# Fitting a minibinder to a GntR family regulator

The site on this GntR family transcriptional regulator from Gammaproteobacteria poses a problem of mixed chemistry. Small hydrophobic patches lie among arginines, glutamates, a lysine and exposed backbone groups. A binder must cover the nonpolar surface without stranding the polar groups, which give up water when they are buried.

Target sequence: MDIHLNQNDGVPVYLQIINQVKHLVSSKRLVTDQELPAIRVLAEQILVNPNTVARAYRELEIAGWLYKKRGAGTFVSGKASPLSDSERNRIIDEKIKGLLAEARQMDISITSLINRLKELSLKK

Starting minibinder, 68 residues: GPEEYYFEKPEDGPDEIMDRLARALFEYYKERTGSPFLVFYFELDGKWYIDVYDLDADDYLFEEEVEL

Structure prediction before any mutation:
Amino acid sequence: MDIHLNQNDGVPVYLQIINQVKHLVSSKRLVTDQELPAIRVLAEQILVNPNTVARAYRELEIAGWLYKKRGAGTFVSGKASPLSDSERNRIIDEKIKGLLAEARQMDISITSLINRLKELSLKK
Amino acid sequence: GPEEYYFEKPEDGPDEIMDRLARALFEYYKERTGSPFLVFYFELDGKWYIDVYDLDADDYLFEEEVEL
Repeated sequence: MDIHLNQNDGVPVYLQIINQVKHLVSSKRLVTDQELPAIRVLAEQILVNPNTVARAYRELEIAGWLYKKRGAGTFVSGKASPLSDSERNRIIDEKIKGLLAEARQMDISITSLINRLKELSLKK
Repeated sequence: GPEEYYFEKPEDGPDEIMDRLARALFEYYKERTGSPFLVFYFELDGKWYIDVYDLDADDYLFEEEVEL
């Protein structure tokens, strides 16, 4: 399971894990009843405190994305839901706030940022 | 060792109660499990949760929703 953390985007690590697992399930890269890595294993793989992974797995379980099978591990639930619009907006807004703060420090105007966004969105 | 330090406490509110619960659970399981374990708590959607997790077994020793 490939989790890629961004230490500089202002999103708490446990929430990054939650969002990436939801994405993997929604895109069917993780399928119903597929086993996730043990908490200790994932924490070692991505170099985070096991408490961080444990919280992420527990919140995903409470939200119905994962289920725990006693003595066997943690698995993808068949009742998973996609991210709501408000959840997506909250994540994106935090990234935009970080970008705006950096741009302000470099004296880059909002108009210039919008133009650069448009240019980058057209590049492939 | 078992830790809960990643969870940042609110400055005021019920986190002192949850912190005391977490410490009591840590002392209880410290003497009863031979495995490394986690004690952690968090708030989700206005509800508080507290868990004890056995890292070797990859399974919960304790899980509870705490109501005020």

All structures and binding outcomes described here come from computation rather than experiment. The starting binder lays three strands and their loops against the site. Each design is made from, and compared with, the best design so far, and replacements always refer to the binder.

Design 1. Y6L, in the first helix, and D59Q, in the third strand, are together predicted to diminish binding. The binder's Asp59 rests against target Lys68 and hydrogen bonds to the backbone of target Gly71, whereas the longer, neutral glutamine only grazes Gly71. Tyr6 has just a faint contact with target Asn51 to lose, so position 59 is the likelier cause.

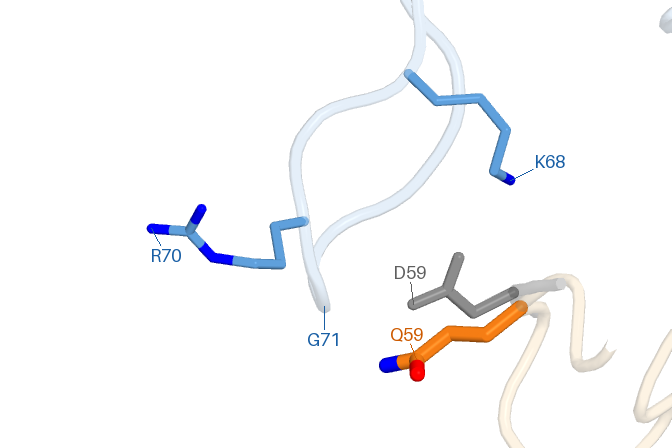
D59Q near target Lys68, Arg70 and Gly71, with the old side chain gray, the new one orange and target residues blue. In every panel, a dashed line is a polar contact in that particular model; the text goes by what most predictions agree on, which may be fewer bonds.

Design 2. E3N, in the first helix, and Y49F, in the second strand, leave predicted binding about the same. Position 3 has no steady contact with the target either way. Phenylalanine leans on target Ile62 just as tyrosine does, suggesting that the hydroxyl adds little here.

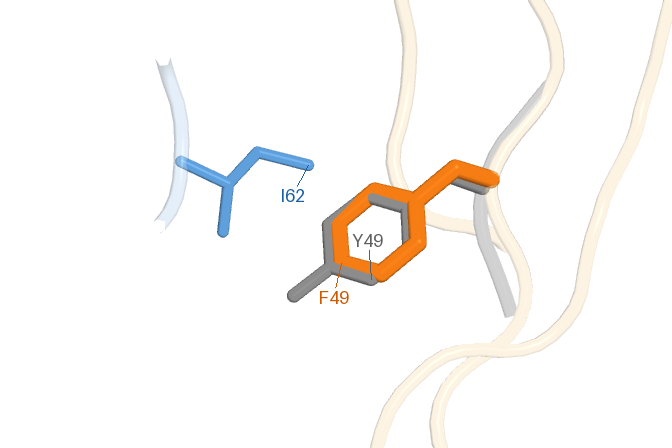
Y49F beside target Ile62.

Design 3. D59A on its own is predicted to diminish binding. Alanine keeps none of the aspartate's contacts, and the effect spreads: binder Tyr53 loses its hydrogen bond to target Lys68, and binder Asp58 loses those to Lys68 and the Ile39 backbone. Binder Glu63 gains a salt bridge to Lys68, apparently too little to compensate. Asp59 seems to steady a whole polar network.

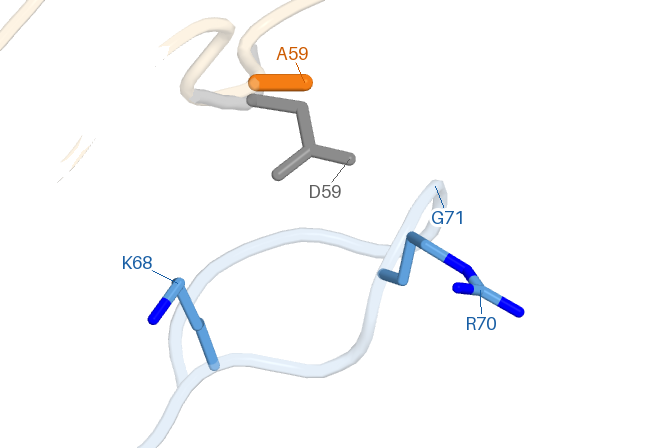
D59A with target Lys68, Arg70 and Gly71.

Design 4. Combining P36R, in a loop, with F42V, in the first strand, is predicted to diminish binding sharply. The binder's Phe42 spans target Arg55, Arg58, Glu59 and Ile62, but the smaller valine reaches only Arg55 and Glu59. Meanwhile, the new Arg36 brings positive charge near target Arg40, which loses its contacts with binder Leu55 and Asp56. Lost packing and repulsion probably both contribute.

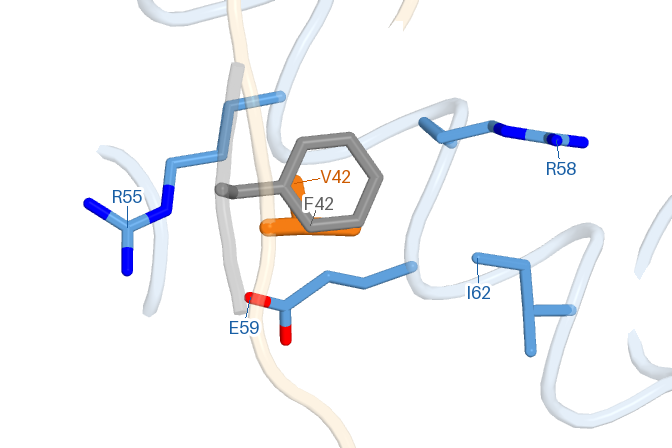
F42V among target Arg55, Arg58, Glu59 and Ile62.

Design 5. With Y6R and Y49R, predicted binding diminishes. The binder's Arg6 gains a backbone hydrogen bond to target Asn51. Arg49 still touches target Ile62, but places its charge near target Arg58. That repulsion, which neither tyrosine nor phenylalanine brings, may outweigh the new bond.

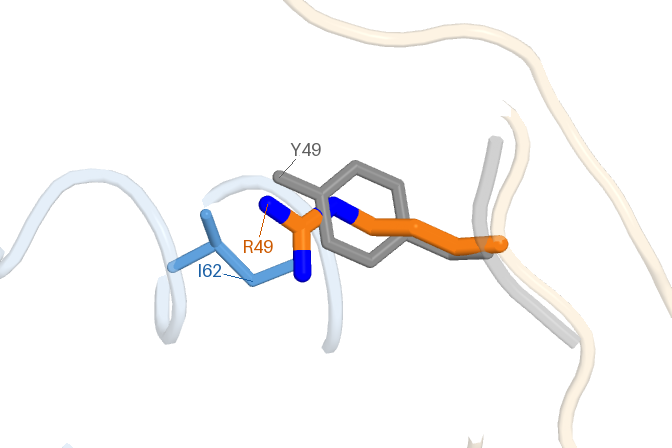
Y49R beside target Ile62.

Design 6. The first-strand replacements L38V and F40R are predicted to diminish binding greatly, and the complex can no longer be modelled with confidence. Beforehand, binder Leu38 covers target Pro50 and Asn51, while Phe40 lies over target Ala54, Arg55 and Arg58. An arginine facing those arginines is a plausible problem, though no reliable structure supports the idea.

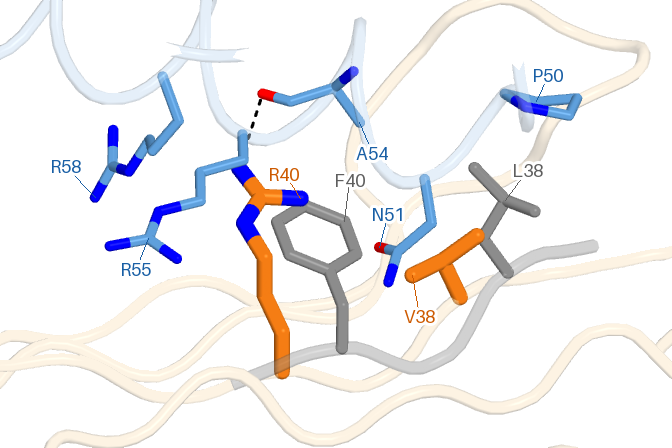
F40R and L38V with target Pro50, Asn51, Ala54, Arg55 and Arg58.

Design 7. E63S, in the third strand, is predicted to boost binding. The binder's glutamate forms a salt bridge with target Arg58 but also sits near the negative charge of target Glu61. Serine hydrogen bonds to Arg58 without that conflict. A salt bridge is apparently worth trading away when it comes with repulsion. This becomes the best design so far.

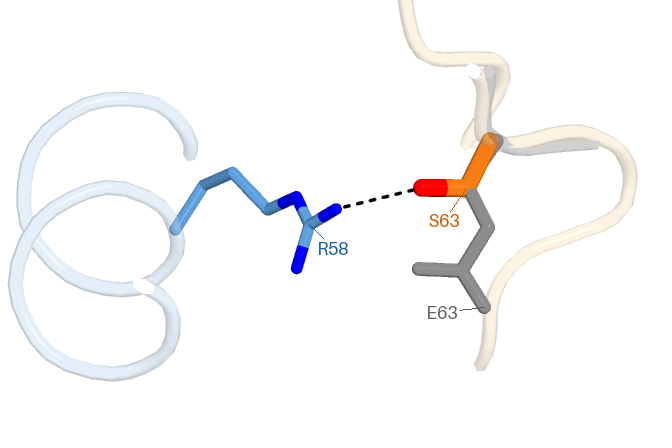
E63S beside target Arg58.

Design 8. The loop replacement E8K, paired with L38S, is predicted to diminish binding. Lysine gives up the contact of binder Glu8 with target Asn51. Serine hydrogen bonds to Asn51 but loses the leucine's packing there and against target Pro50. Although binder Leu55 shifts from target Arg40 to Pro50, the proline's nonpolar ring may be better served by Leu38.

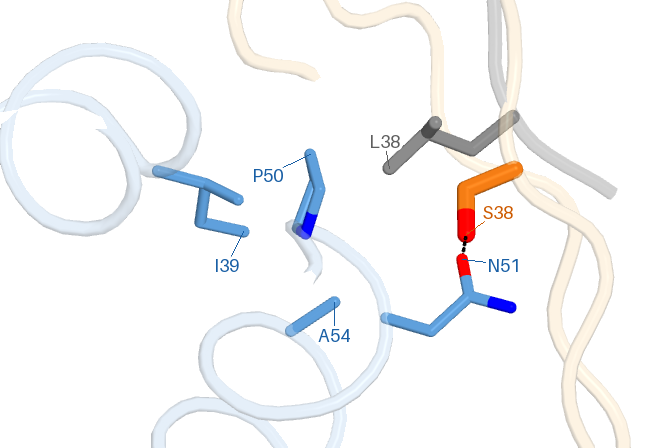
L38S with target Ile39, Pro50, Asn51 and Ala54.

Design 9. Predicted binding diminishes when V39L and L44H enter the first strand. Position 39 loses a light touch on target Asn51. The binder's Leu44 nestles against target Glu59 and Ile62, and histidine exchanges that packing for a hydrogen bond to Glu59. An exposed polar bond competes with water, so it may not repay the lost hydrophobic contact.

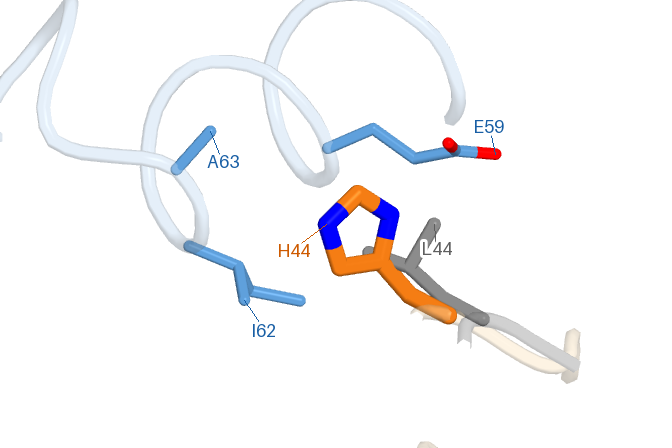
L44H near target Glu59, Ile62 and Ala63.

Design 10. Y53Q, in the second strand, together with D58E, in the third, is predicted to diminish binding. The binder's Tyr53 contacts target Ile39 and hydrogen bonds to Lys68, while glutamine merely brushes them. Glu58 keeps contact with target Ala38 and reaches Gly73, but lacks the aspartate's hydrogen bonds to Lys68 and the Ile39 backbone. Binder Asp59 also loses its bond to target Gly71. The extra methylene at 58 may upset this network, though the two replacements cannot be separated.

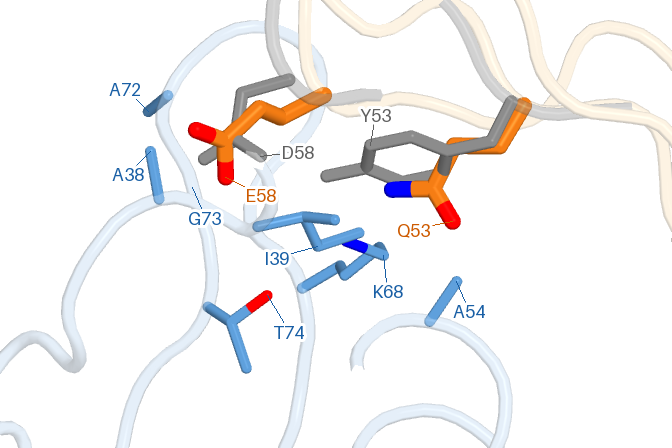
D58E and Y53Q with target Ala38, Ile39, Ala54, Lys68, Ala72, Gly73 and Thr74.

Design 11. D56N, in a loop, and D59P are predicted to diminish binding severely, leaving the binder's placement uncertain. Asparagine lacks the charge with which binder Asp56 pairs with target Arg40. Proline removes the carboxylate at 59 and restricts the backbone, which could distort the start of the third strand.

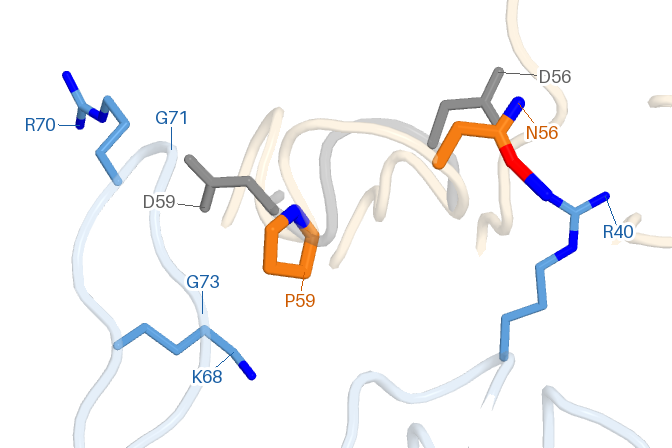
D59P and D56N with target Arg40, Lys68, Arg70, Gly71 and Gly73.

Design 12. The single replacement L44W is predicted to diminish binding. Tryptophan retains the leucine's contacts with target Glu59 and Ile62 and extends to Ala63, so the contacts do not explain the decline. Both rings tried here may simply fit less comfortably than leucine.

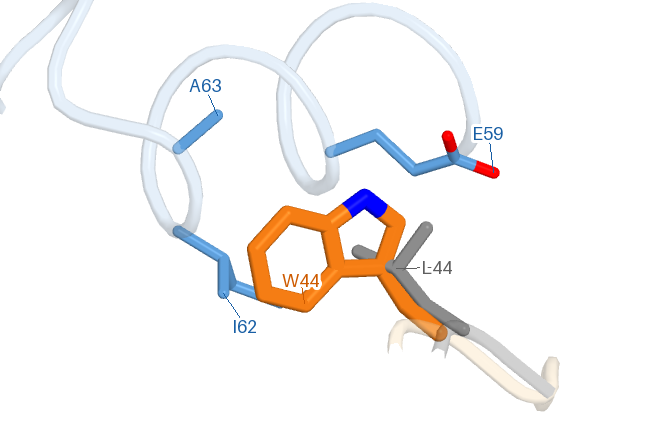
L44W near target Glu59, Ile62 and Ala63.

Design 13. K9S, in a loop, and F40N are together predicted to boost binding. Position 9 makes no steady target contact before or after. Asparagine leaves the phenylalanine's patch on target Ala54, Arg55 and Arg58, and hydrogen bonds to both the side chain and backbone of target Asn51. Binder Val39 gains a backbone hydrogen bond to Asn51, and Leu38 now reaches Ala54. The small amide probably lets the strand settle closer, although K9S may contribute. Both replacements join E63S in the best design so far.

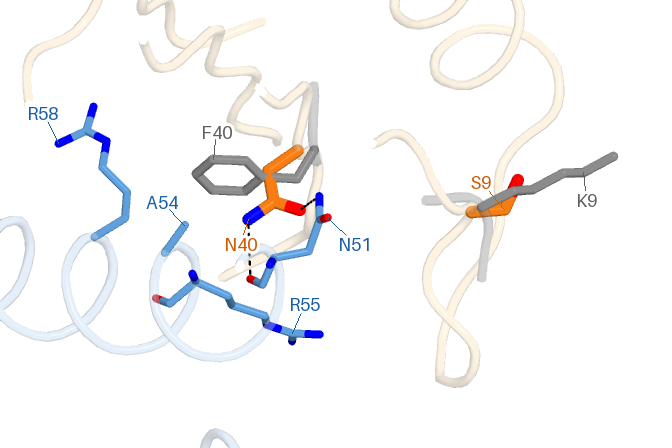
F40N and K9S with target Asn51, Ala54, Arg55 and Arg58.

Design 14. Introducing V39P and E43D into the first strand is predicted to diminish binding greatly. The backbone hydrogen bond from binder Val39 to target Asn51 disappears, plausibly because proline has no amide hydrogen and suits strands poorly. Position 43 only skims target Arg55 in either form. Elsewhere, binder Glu8 lets go of target Asn49, and binder Asp12 of target Tyr14 and Arg55.

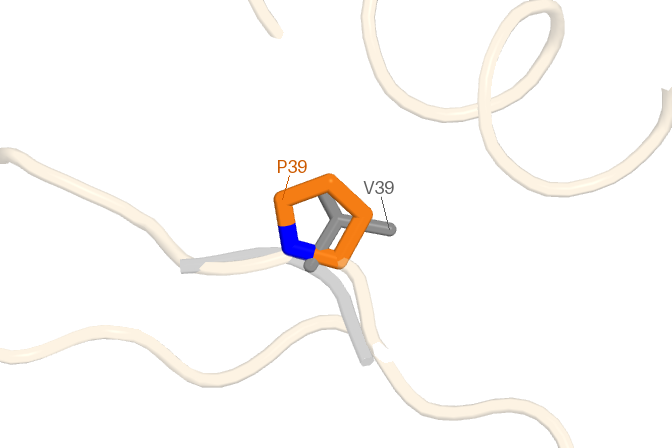
V39P, with no target residue close enough to be drawn.

Design 15. F42L with D59S is predicted to diminish binding. Leucine keeps target Arg58 and Glu59 but misses Arg55 and Ile62, which the broader phenylalanine covers. Serine loses the hydrogen bond to target Gly71, and binder Asp58 loses its bond to the target Ile39 backbone, as it does with D59A. Either replacement could account for the decline.

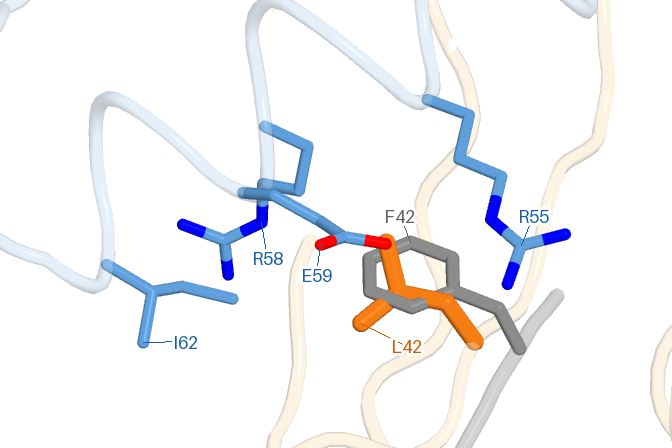
F42L among target Arg55, Arg58, Glu59 and Ile62.

Design 16. Pairing Y49F with D56S makes no appreciable difference to predicted binding. Phenylalanine again preserves the contact with target Ile62. Serine forfeits the salt bridge to target Arg40, which therefore looks dispensable. In hindsight, this points to the proline as the likelier problem in design 11. Neither replacement is kept.

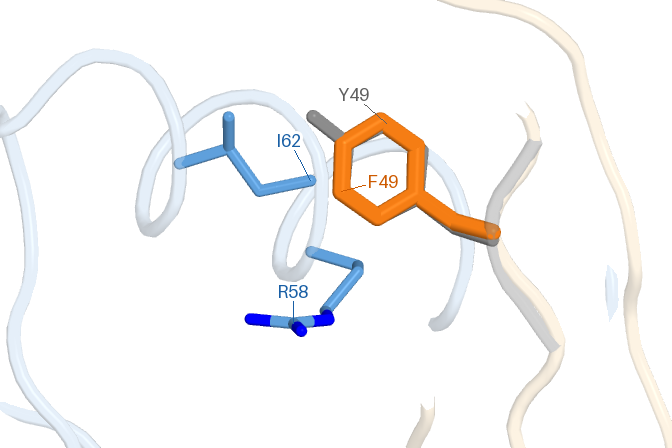
Y49F with target Arg58 and Ile62.

Design 17. D12L, in a loop, and N40Y are predicted to diminish binding. Leucine loses the hydrogen bond to target Tyr14 and the salt bridge to Arg55 made by binder Asp12. Tyrosine touches target Ala54, but the hydrogen bonds from binder positions 39 and 40 to target Asn51 vanish. An aromatic ring at 40 seems to undo the arrangement seen with asparagine.

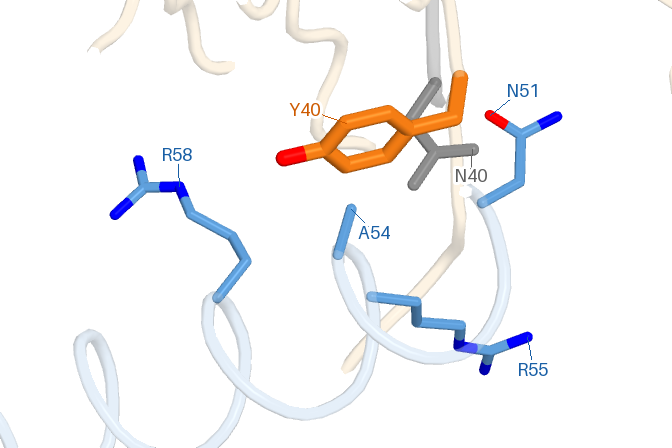
N40Y with target Asn51, Ala54, Arg55 and Arg58.

Design 18. With the loop replacements D12Q and L55M, predicted binding diminishes. Glutamine also loses the contacts of binder Asp12. Methionine sits more fully against target Arg40 and Pro50 than leucine does, yet binder Asn40 loses its bond to the target Asn51 side chain, and Leu38 leaves Ala54. A local gain may be disturbing the first strand.

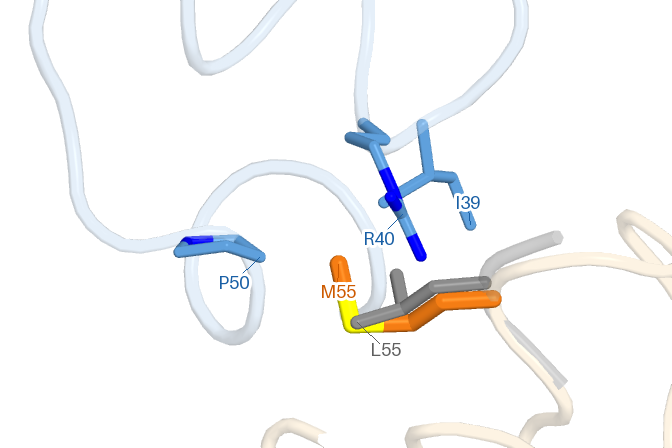
L55M near target Ile39, Arg40 and Pro50.

Design 19. G13T, in a loop, and Y53V are predicted to boost binding. Position 13 has no steady target contact either way. Valine gives up the tyrosine's hold on target Lys68 and only grazes Ile39, while binder Glu8 and Asp12 lose their polar links to the target. The contacts do not explain the gain. Valine suits strands well, and threonine may stiffen the loop, but neither is tested alone. Both are carried forward.

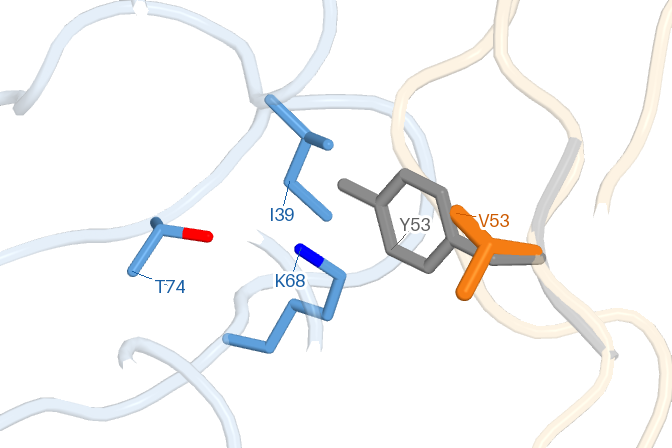
Y53V near target Ile39, Lys68 and Thr74.

Design 19 is the best overall. It carries K9S, G13T, F40N, Y53V and E63S, has a confidently modelled interface, and is predicted to bind far better than the starting design.

Final sequence: GPEEYYFESPEDTPDEIMDRLARALFEYYKERTGSPFLVNYFELDGKWYIDVVDLDADDYLFSEEVEL

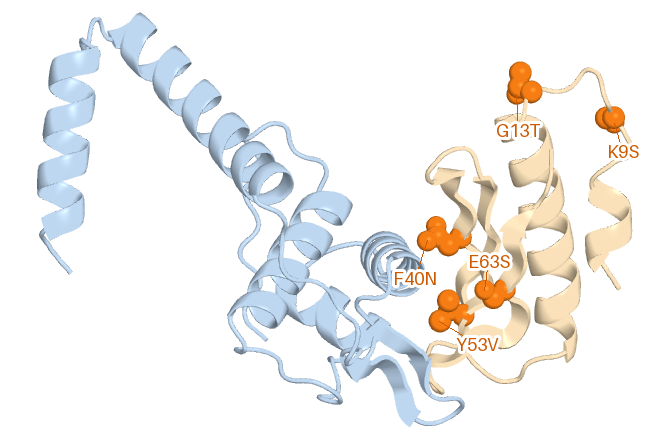
The whole final complex, with the target pale blue, the binder pale orange and side chains that differ from the start as orange spheres.

Against this target, the predictions favor a first strand that alternates well-fitted hydrophobic side chains with precise hydrogen bonds. Binder Leu38 covers target Pro50 and Ala54, while the Val39 backbone and the small amide of Asn40 engage target Asn51. Phe42 supplies a broad ring across target Arg55, Arg58, Glu59 and Ile62, and Leu44 adds a modest aliphatic contact. Either tyrosine or phenylalanine at 49 suits target Ile62.

On the polar side, the predictions favor short aspartates at binder positions 58 and 59, facing target Lys68 and the backbones of Ile39 and Gly71. A neutral serine at 63 serves target Arg58 without repelling Glu61. Binder Asp51 and Tyr60 also contact Arg58 but are never varied, so their importance is untested. The contacts of Asp12, Tyr53 and Asp56 appear expendable.

The predictions argue against arginine near the target's arginines, proline at 39 or 59, a smaller side chain at 42, and bulky rings at 40 or 44, though most of this evidence comes from paired replacements. An added contact appears to help only when it preserves the fit of its neighbors.